How does a small protein grip a surface crowded with negative charge? This site on the probable GTP-binding protein EngB from Natranaerobius thermophilus surrounds a nonpolar patch with aspartates and glutamates. A binder has to cover the patch while leaving those carboxylates either water or a polar partner.

The target sequence: MKVTNAEYMASAYLSSQFPSEMYPEISFIGRSNVGKSSLINTLINRKNLAYTSKQPGKTRTINFFLINKSLYFVDLPGYGFAKVSKTMQKDWEQLVNAYLSQRNTLKLSILIIDGRHGPKDADIDMFDYLLDFERPVLLVATKMDKVKANKRKQRITEMRSALELDQDDELITFSSATGEGKNELWQIIEDLL

The starting design, a 63-residue helical minibinder: VPSARAQRKFRRGRIALKLALARTRDPARMEPIAERFYRRIERLGGDVARLRRVYERALERLR

This is the structural model for those sequences.
């Protein structure tokens, strides 16, 4: 897709703050620091529209970005911070569950996994959690430019095995640094619109 | 009664089929896609009834 407009629309830390269901939605979820913000920014040709807080204890929000005035990109708060309170984790679960269960316009959830080191146990748990909802789930492995060329096939095989993927299940390889996977991701998103 | 692992694989197959079918609007392309997923579930000892419903719903959207 040619992105001609991208703007921040809303932040929600309660389900009552979700914007009206006017547009199809693509949600993005991943462990903190997985490269989710960089992936979103690469898709929309921006440097700093999506961002990730690095500070523990900051209120976690769902951020809505309006793309071409016709599509929401929905940035879900990251999971699996090394140091978070049990209360923060419960607040995260409640907010994300409210979004995934309530949004009728949600077309696809993209689960982002670090291509160098993932999946971690939290990623496996998140994948299983997302499968309980009615929308398609797409797996994306980020930071593939940081995987040595001679180890790339092995890494992909390891990730597919850990995620228990069948040969027909997609795992998209991505790099914000090189643009790998950008066009393929857009093609999949456009197919679902 | 299938194991938890098998049930997880059945759910993954249904969601993967939804994604594969949502990517095309051509019924002639959808049928061989659905048949591939039916065989996948049958190999696991599962029942394809839920996959068939996914396929039928995808066709209804094309009307």
């Amino acid at each position: 897709m040619k992105v001609t407009n991208a703007e921040y629309m809303a932040s929600a830390y309660l389900s009552s703050q979700f914007p009206s269901e006017m547009y199809p939605e693509i949600s993005f979820i991943g462990r903190s620091n997985v490269g989710k913000s960089s992936l979103i920014n690469t898709l929309i040709n921006r440097k700093n529209l999506a961002y990730t807080s690095k500070q523990p204890g900051k209120t976690r929000t769902i951020n809505f970005f309006l793309i071409n005035k016709s599509l929401y990109f929905v940035d879900l708060p990251g999971y699996g911070f090394a140091k978070v309170s049990k209360t923060m984790q419960k607040d995260w679960e409640q907010l994300v569950n409210a979004y995934l269960s309530q949004r009728n316009t949600l077309k696809l959830s993209i689960l982002i996994i670090d291509g160098r080191h993932g999946p971690k146990d939290a990623d496996i748990d998140m994948f299983d959690y997302l499968l309980d909802f009615e929308r398609p789930v797409l797996l994306v492995a980020t930071k593939m430019d940081k995987v040595k060329a001679n180890k790339r096939k092995q890494r992909i095989t390891e990730m597919r095995s850990a995620l228990e993927l069948d040969q027909d299940d997609e795992l998209i390889t991505f790099s914000s640094a090189t643009g790998e996977g950008k066009n393929e991701l857009w093609q999949i998103i456009e197919d679902l619109l | 009664v299938p194991s938890a692992r098998a049930q997880r694989k059945f759910r993954r197959g249904r969601i993967a089929l939804k994604l594969a079918l949502a990517r095309t609007r051509d019924p002639a392309r959808m049928e061989p896609i659905a048949e591939r997923f039916y065989r996948r579930i049958e190999r696991l000892g599962g029942d394809v009834a839920r996959l068939r419903r996914v396929y039928e719903r995808a066709l209804e959207r094309l009307r």

Structures and outcomes here were all computed rather than measured, with each mutation judged by how a prediction model rated the interface. Residues numbered above 100 belong to the target, and the rest to the binder.

At the start, the binder's first helix laid Ile15 and Leu19 on the nonpolar patch, flanked by arginines that paired with acidic residues. The second helix reached the target's Asp166, Asp168 and Asp169. Each round was compared with the incumbent, the best design up to that point.

## Round 1: Leu19

The first mutation put isoleucine in place of Leu19, which rested against the target's Pro136, Leu138 and Leu192. Predicted affinity decreased, and leucine stayed. Ile19 found no stable contact, and the binder adopted a different pose. Isoleucine branches closer to the backbone, so its shape may have suited this patch poorly.

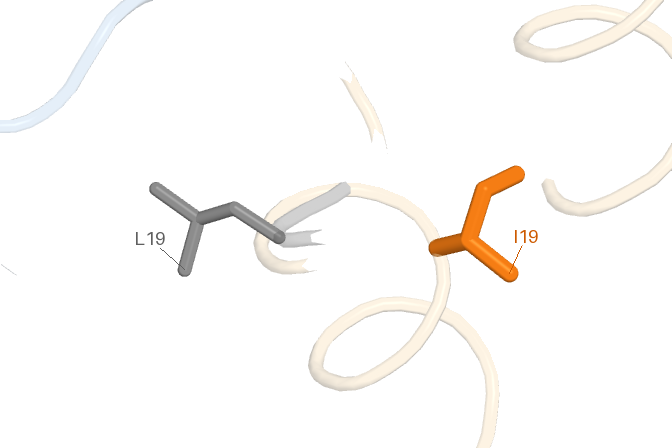
Isoleucine (orange) in place of Leu19 (gray), with the old binder overlaid on the new pose and no target residue (blue in other close-ups) near enough to draw. Only one of the repeated predictions is pictured each time, with dashes for its possible hydrogen bonds; only those that persist from model to model count as bonds in the text.

## Round 2: Ile15

Valine went in place of Ile15, which lay against Leu131, Pro136 and Val137. The result was a large predicted gain, and this design became the incumbent. Val15 kept those contacts and added Glu134, while Ala22 eased away from Leu192. Being one carbon smaller may have let the side chain seat the helix better.

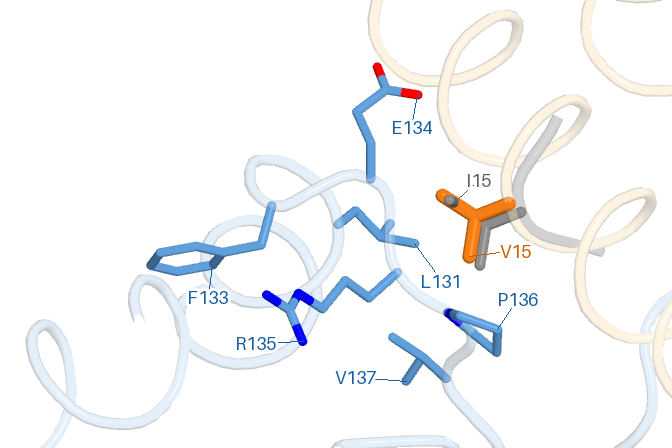
Valine in place of Ile15, near target residues including Leu131, Glu134, Pro136 and Val137.

## Round 3: Ala16

Next came asparagine in place of Ala16, a first-helix residue that only grazed Asp169. The prediction hardly moved, so alanine remained. Asn16 hydrogen-bonded to Asp169, and Arg12 gained a salt bridge there, but Val15 lost Val137 and Leu19 lost Leu138. The polar gains may have been offset by poorer nonpolar packing.

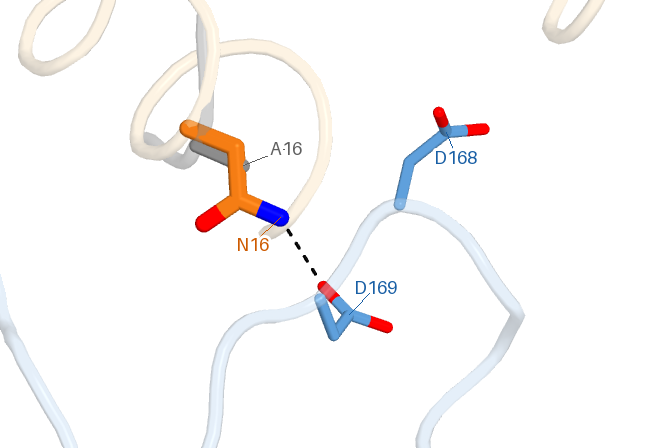
Asparagine in place of Ala16, beside the target's Asp168 and Asp169.

## Round 4: Arg8 and Arg23

Asparagine was tried in place of both Arg8 and Arg23. Arg8 had paired with Asp128, while Arg23 had bridged Glu170 and Asp191 and leaned on Ile188. The pair was computed to be strongly unfavorable and was dropped. The model could no longer place the binder with confidence. Short, neutral amides probably could not replace salt bridges toward both ends of the helix, though neither mutation was tested alone.

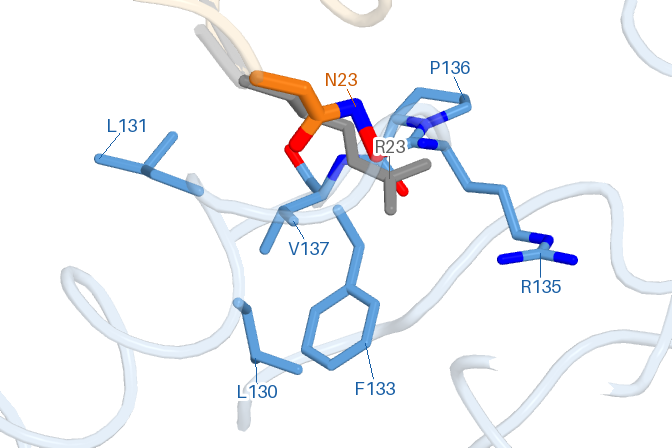
Asparagine in place of Arg23, with the old binder overlaid on the new pose, near target residues including Leu131, Arg135 and Pro136.

## Round 5: Arg14 and Lys18

This round combined leucine in place of Arg14 with arginine in place of Lys18. Both original residues formed salt bridges from the first helix to Glu134, and Lys18 also hydrogen-bonded to its backbone. Predicted affinity was about level, and neither mutation was kept. Leu14 lay against Glu134, and Arg18 preserved the backbone bond. The binder's Arg50 picked up a salt bridge to Glu134, perhaps compensating for those lost.

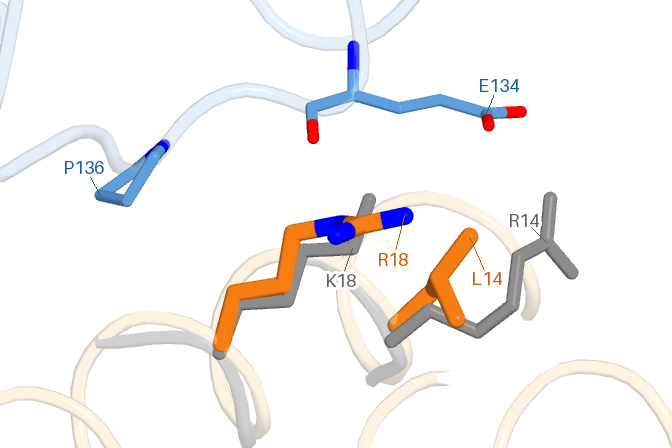
Leucine in place of Arg14 and arginine in place of Lys18, with the target's Glu134 and Pro136.

## Round 6: Ala22 and Arg57

Glycine went in place of Ala22, which brushed Asp191 and Leu192, and alanine in place of Arg57, a third-helix residue with no lasting target contact. Together they were computed to be favorable, and both joined Val15 in the incumbent. Contacts at both positions were unchanged, leaving the gain unexplained and the credit undivided.

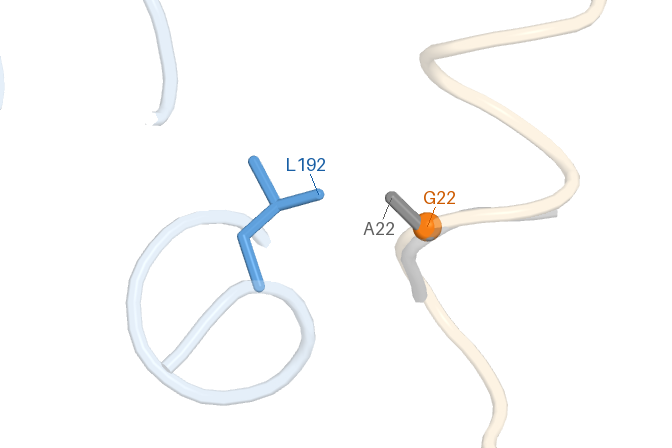
Glycine in place of Ala22, next to the target's Leu192.

## Round 7: Arg12 and Leu21

Glutamine in place of Arg12 came with valine in place of Leu21. Arg12 had lain across Phe127 and Leu131, paired with Asp128 and Glu164, and bonded to the backbone of Leu163. Leu21, further along the helix, had no regular target partner. The combination was a predicted loss and was set aside.

Gln12 still touched Leu131 and hydrogen-bonded to Asp169 and the Glu164 backbone, while Val21 stayed off the target. Salt bridges from Lys18 to Glu134 and from Arg23 to Glu170 disappeared. This round alone could not show which mutation was responsible.

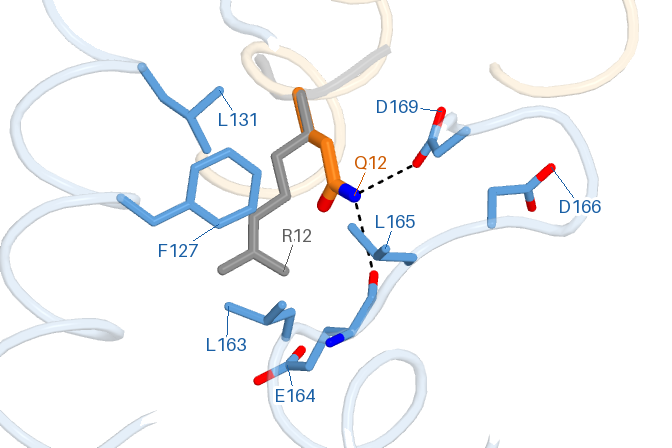
Glutamine in place of Arg12, among target residues including Phe127, Leu131, Glu164 and Asp169.

## Round 8: Lys18 and Gly22

Arginine was again put in place of Lys18, the partner of Glu134, now with alanine in place of Gly22, which skimmed Asp191 and Leu192. By the model, this design was far less likely to bind, and the incumbent stood. Both positions kept their contacts, so these offered no explanation. Restoring alanine may have undone a benefit from round 6, but arginine could also have contributed.

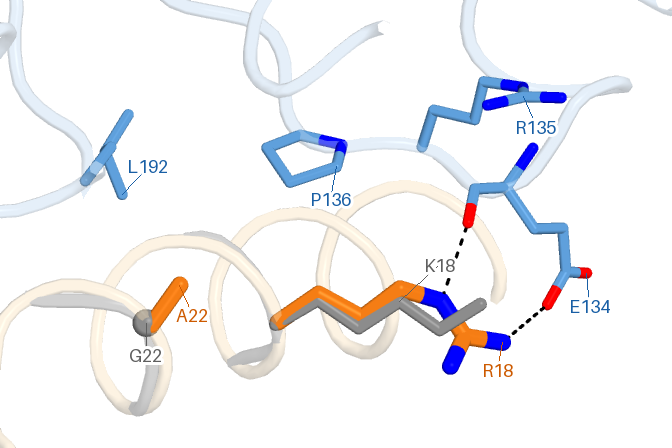
Arginine in place of Lys18 and alanine in place of Gly22, with the target's Glu134, Arg135, Pro136 and Leu192.

## Round 9: Lys9 and Glu42

Leucine went in place of Lys9, which lightly touched Glu164, and arginine in place of Glu42, outside the interface on the second helix. Predicted affinity fell sharply, and both were discarded. Neither new residue held on to the target. Arg5 lost its salt bridge to Glu164, and Arg12 shifted from Phe127 and Asp128 toward Glu164 and Asp169, suggesting an indirect disturbance of the charged network.

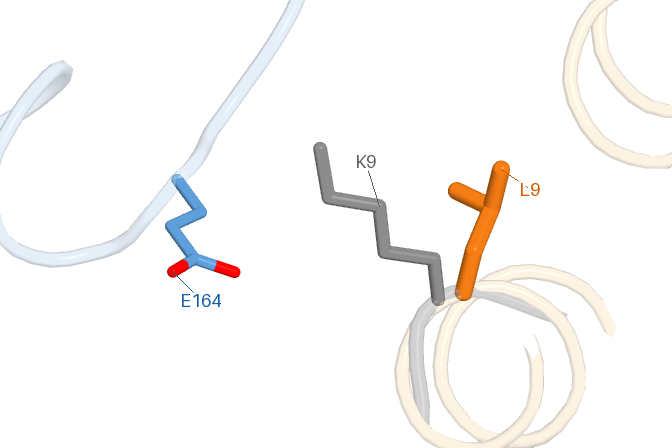
Leucine in place of Lys9, with the target's Glu164.

## Round 10: Phe10 and Arg12

Here the mutations were glutamine in place of Phe10, which had no persistent target contact, and proline in place of Arg12, the partner of Asp128 and Glu164. They were expected to hurt badly and were not retained. No reliable pose emerged. Proline lacks the backbone hydrogen that a helix needs and plausibly disrupted this one, although losing Phe10 may also have mattered.

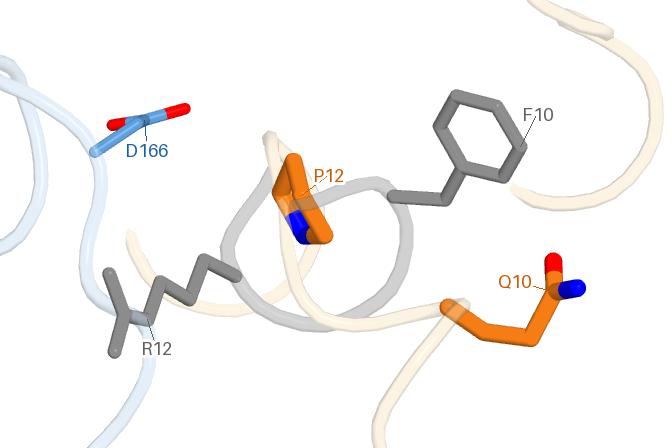
Glutamine in place of Phe10 and proline in place of Arg12, with the target's Asp166 and the old binder overlaid on the new pose.

## Round 11: Arg12

Glutamine was now tested alone in place of Arg12, which still contacted Phe127, Asp128, Leu131, Leu163 and Glu164. Predicted affinity increased, and Gln12 entered the incumbent. It touched Leu131 and hydrogen-bonded to Asp169 and the Glu164 backbone, which Lys9 now bonded to as well. A compact amide may have fitted this loop better than arginine did. Since round 7 differed only by Val21, that valine was the likely cause of the earlier loss.

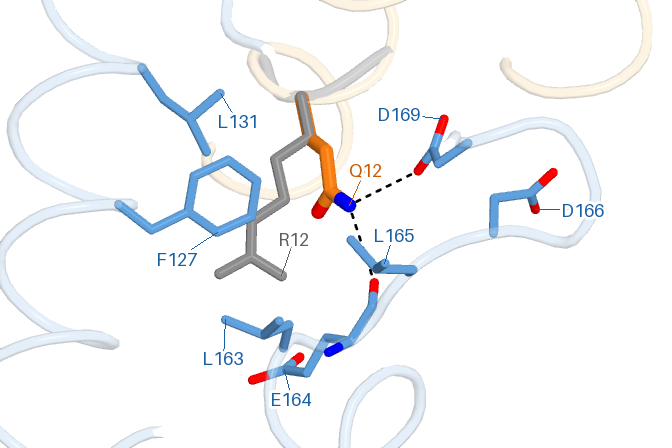
Glutamine in place of Arg12, with the target's Phe127, Leu131, Glu164 and Asp169 among the residues drawn.

## Round 12: Lys18

Leucine was introduced in place of Lys18, which lay along Glu134 and bonded to its backbone. The mutation was computed to be unfavorable, so lysine stayed. Leu18 touched Glu134 and Pro136 but could not donate the hydrogen bond, and Gln12 slipped off Leu131. The added nonpolar contact apparently did not repay those losses.

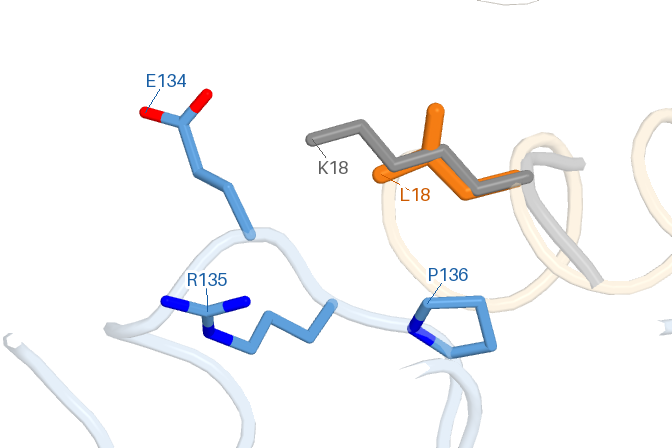
Leucine in place of Lys18, beside the target's Glu134, Arg135 and Pro136.

## Round 13: Met30

On the second helix, valine went in place of Met30, which had no sustained contact with the target. A large predicted loss followed, and methionine was retained. Val30 did not engage the target either, yet Val15 lost Glu134, Leu19 lost Leu138, and Arg25 lost its bond to the Leu193 backbone. Met30 may have supported the fold that positioned these residues.

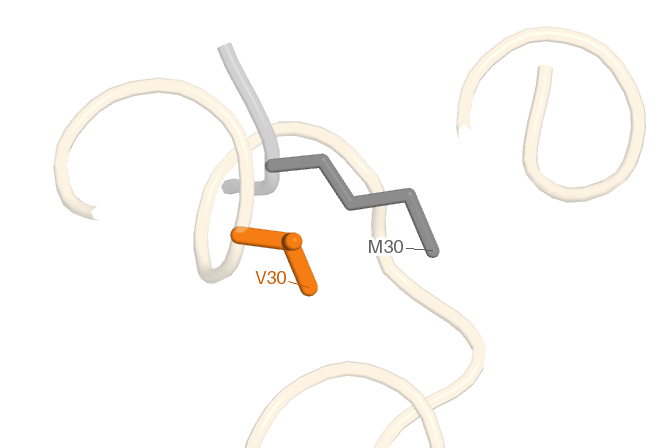
Valine in place of Met30, with the old binder overlaid on the new pose and no target residue close enough to show.

## Round 14: Arg14 and Arg25

Asparagine in place of Arg14 was paired with methionine in place of Arg25. Arg14 had formed a salt bridge with Glu134, while Arg25 reached from a loop to the backbones of Asp191 and Leu193. The pair was expected to hurt and was left out. Asn14 scarcely reached Glu134, and Met25 made no lasting contact. Losing either polar attachment could account for the result.

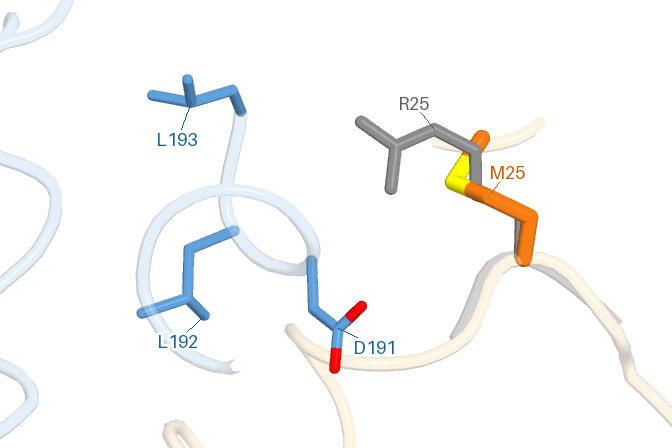
Methionine in place of Arg25, near the target's Asp191, Leu192 and Leu193.

## What the predictions favored

The best design came from round 11 and carried Val15, Gln12, Gly22 and Ala57. It had a confidently modelled interface and was a large predicted gain over the start.

Its sequence: VPSARAQRKFRQGRVALKLALGRTRDPARMEPIAERFYRRIERLGGDVARLRRVYEAALERLR

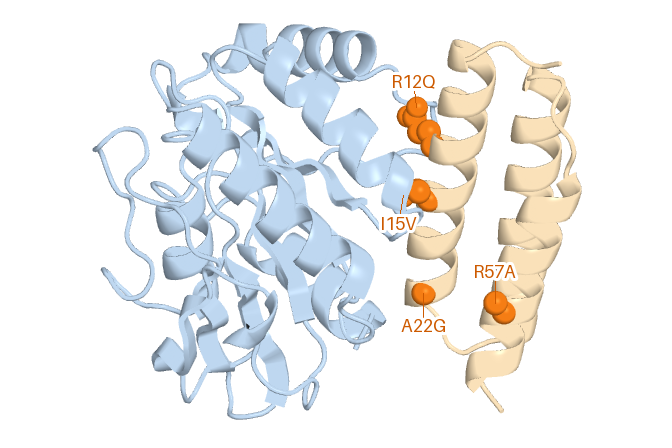
The final complex, with the target pale blue, the binder pale orange and side chains that differ from the start as orange spheres.

The predictions favored a helix with closely fitted nonpolar side chains at its center: valine at binder position 15 against Leu131, Pro136 and Val137, and leucine at 19 against Pro136, Leu138 and Leu192. At 12, neutral glutamine was preferred to arginine despite the acidic surroundings.

Around that center, the favored design used long, basic side chains. Arg8 paired with Asp128, Arg14 and Lys18 met Glu134, Arg23 bridged Glu170 and Asp191, and Arg25 bonded to the target's terminal backbone. Arg5, Arg11, Arg36 and Arg40 also formed salt bridges but were never varied.

The model disfavored isoleucine at 19, leucine at 18, paired replacements of the flanking arginines with neutral residues, and a variant with proline in the first helix. It also disfavored valine at 21 (alongside Gln12) and at 30, so positions away from the target called for care too.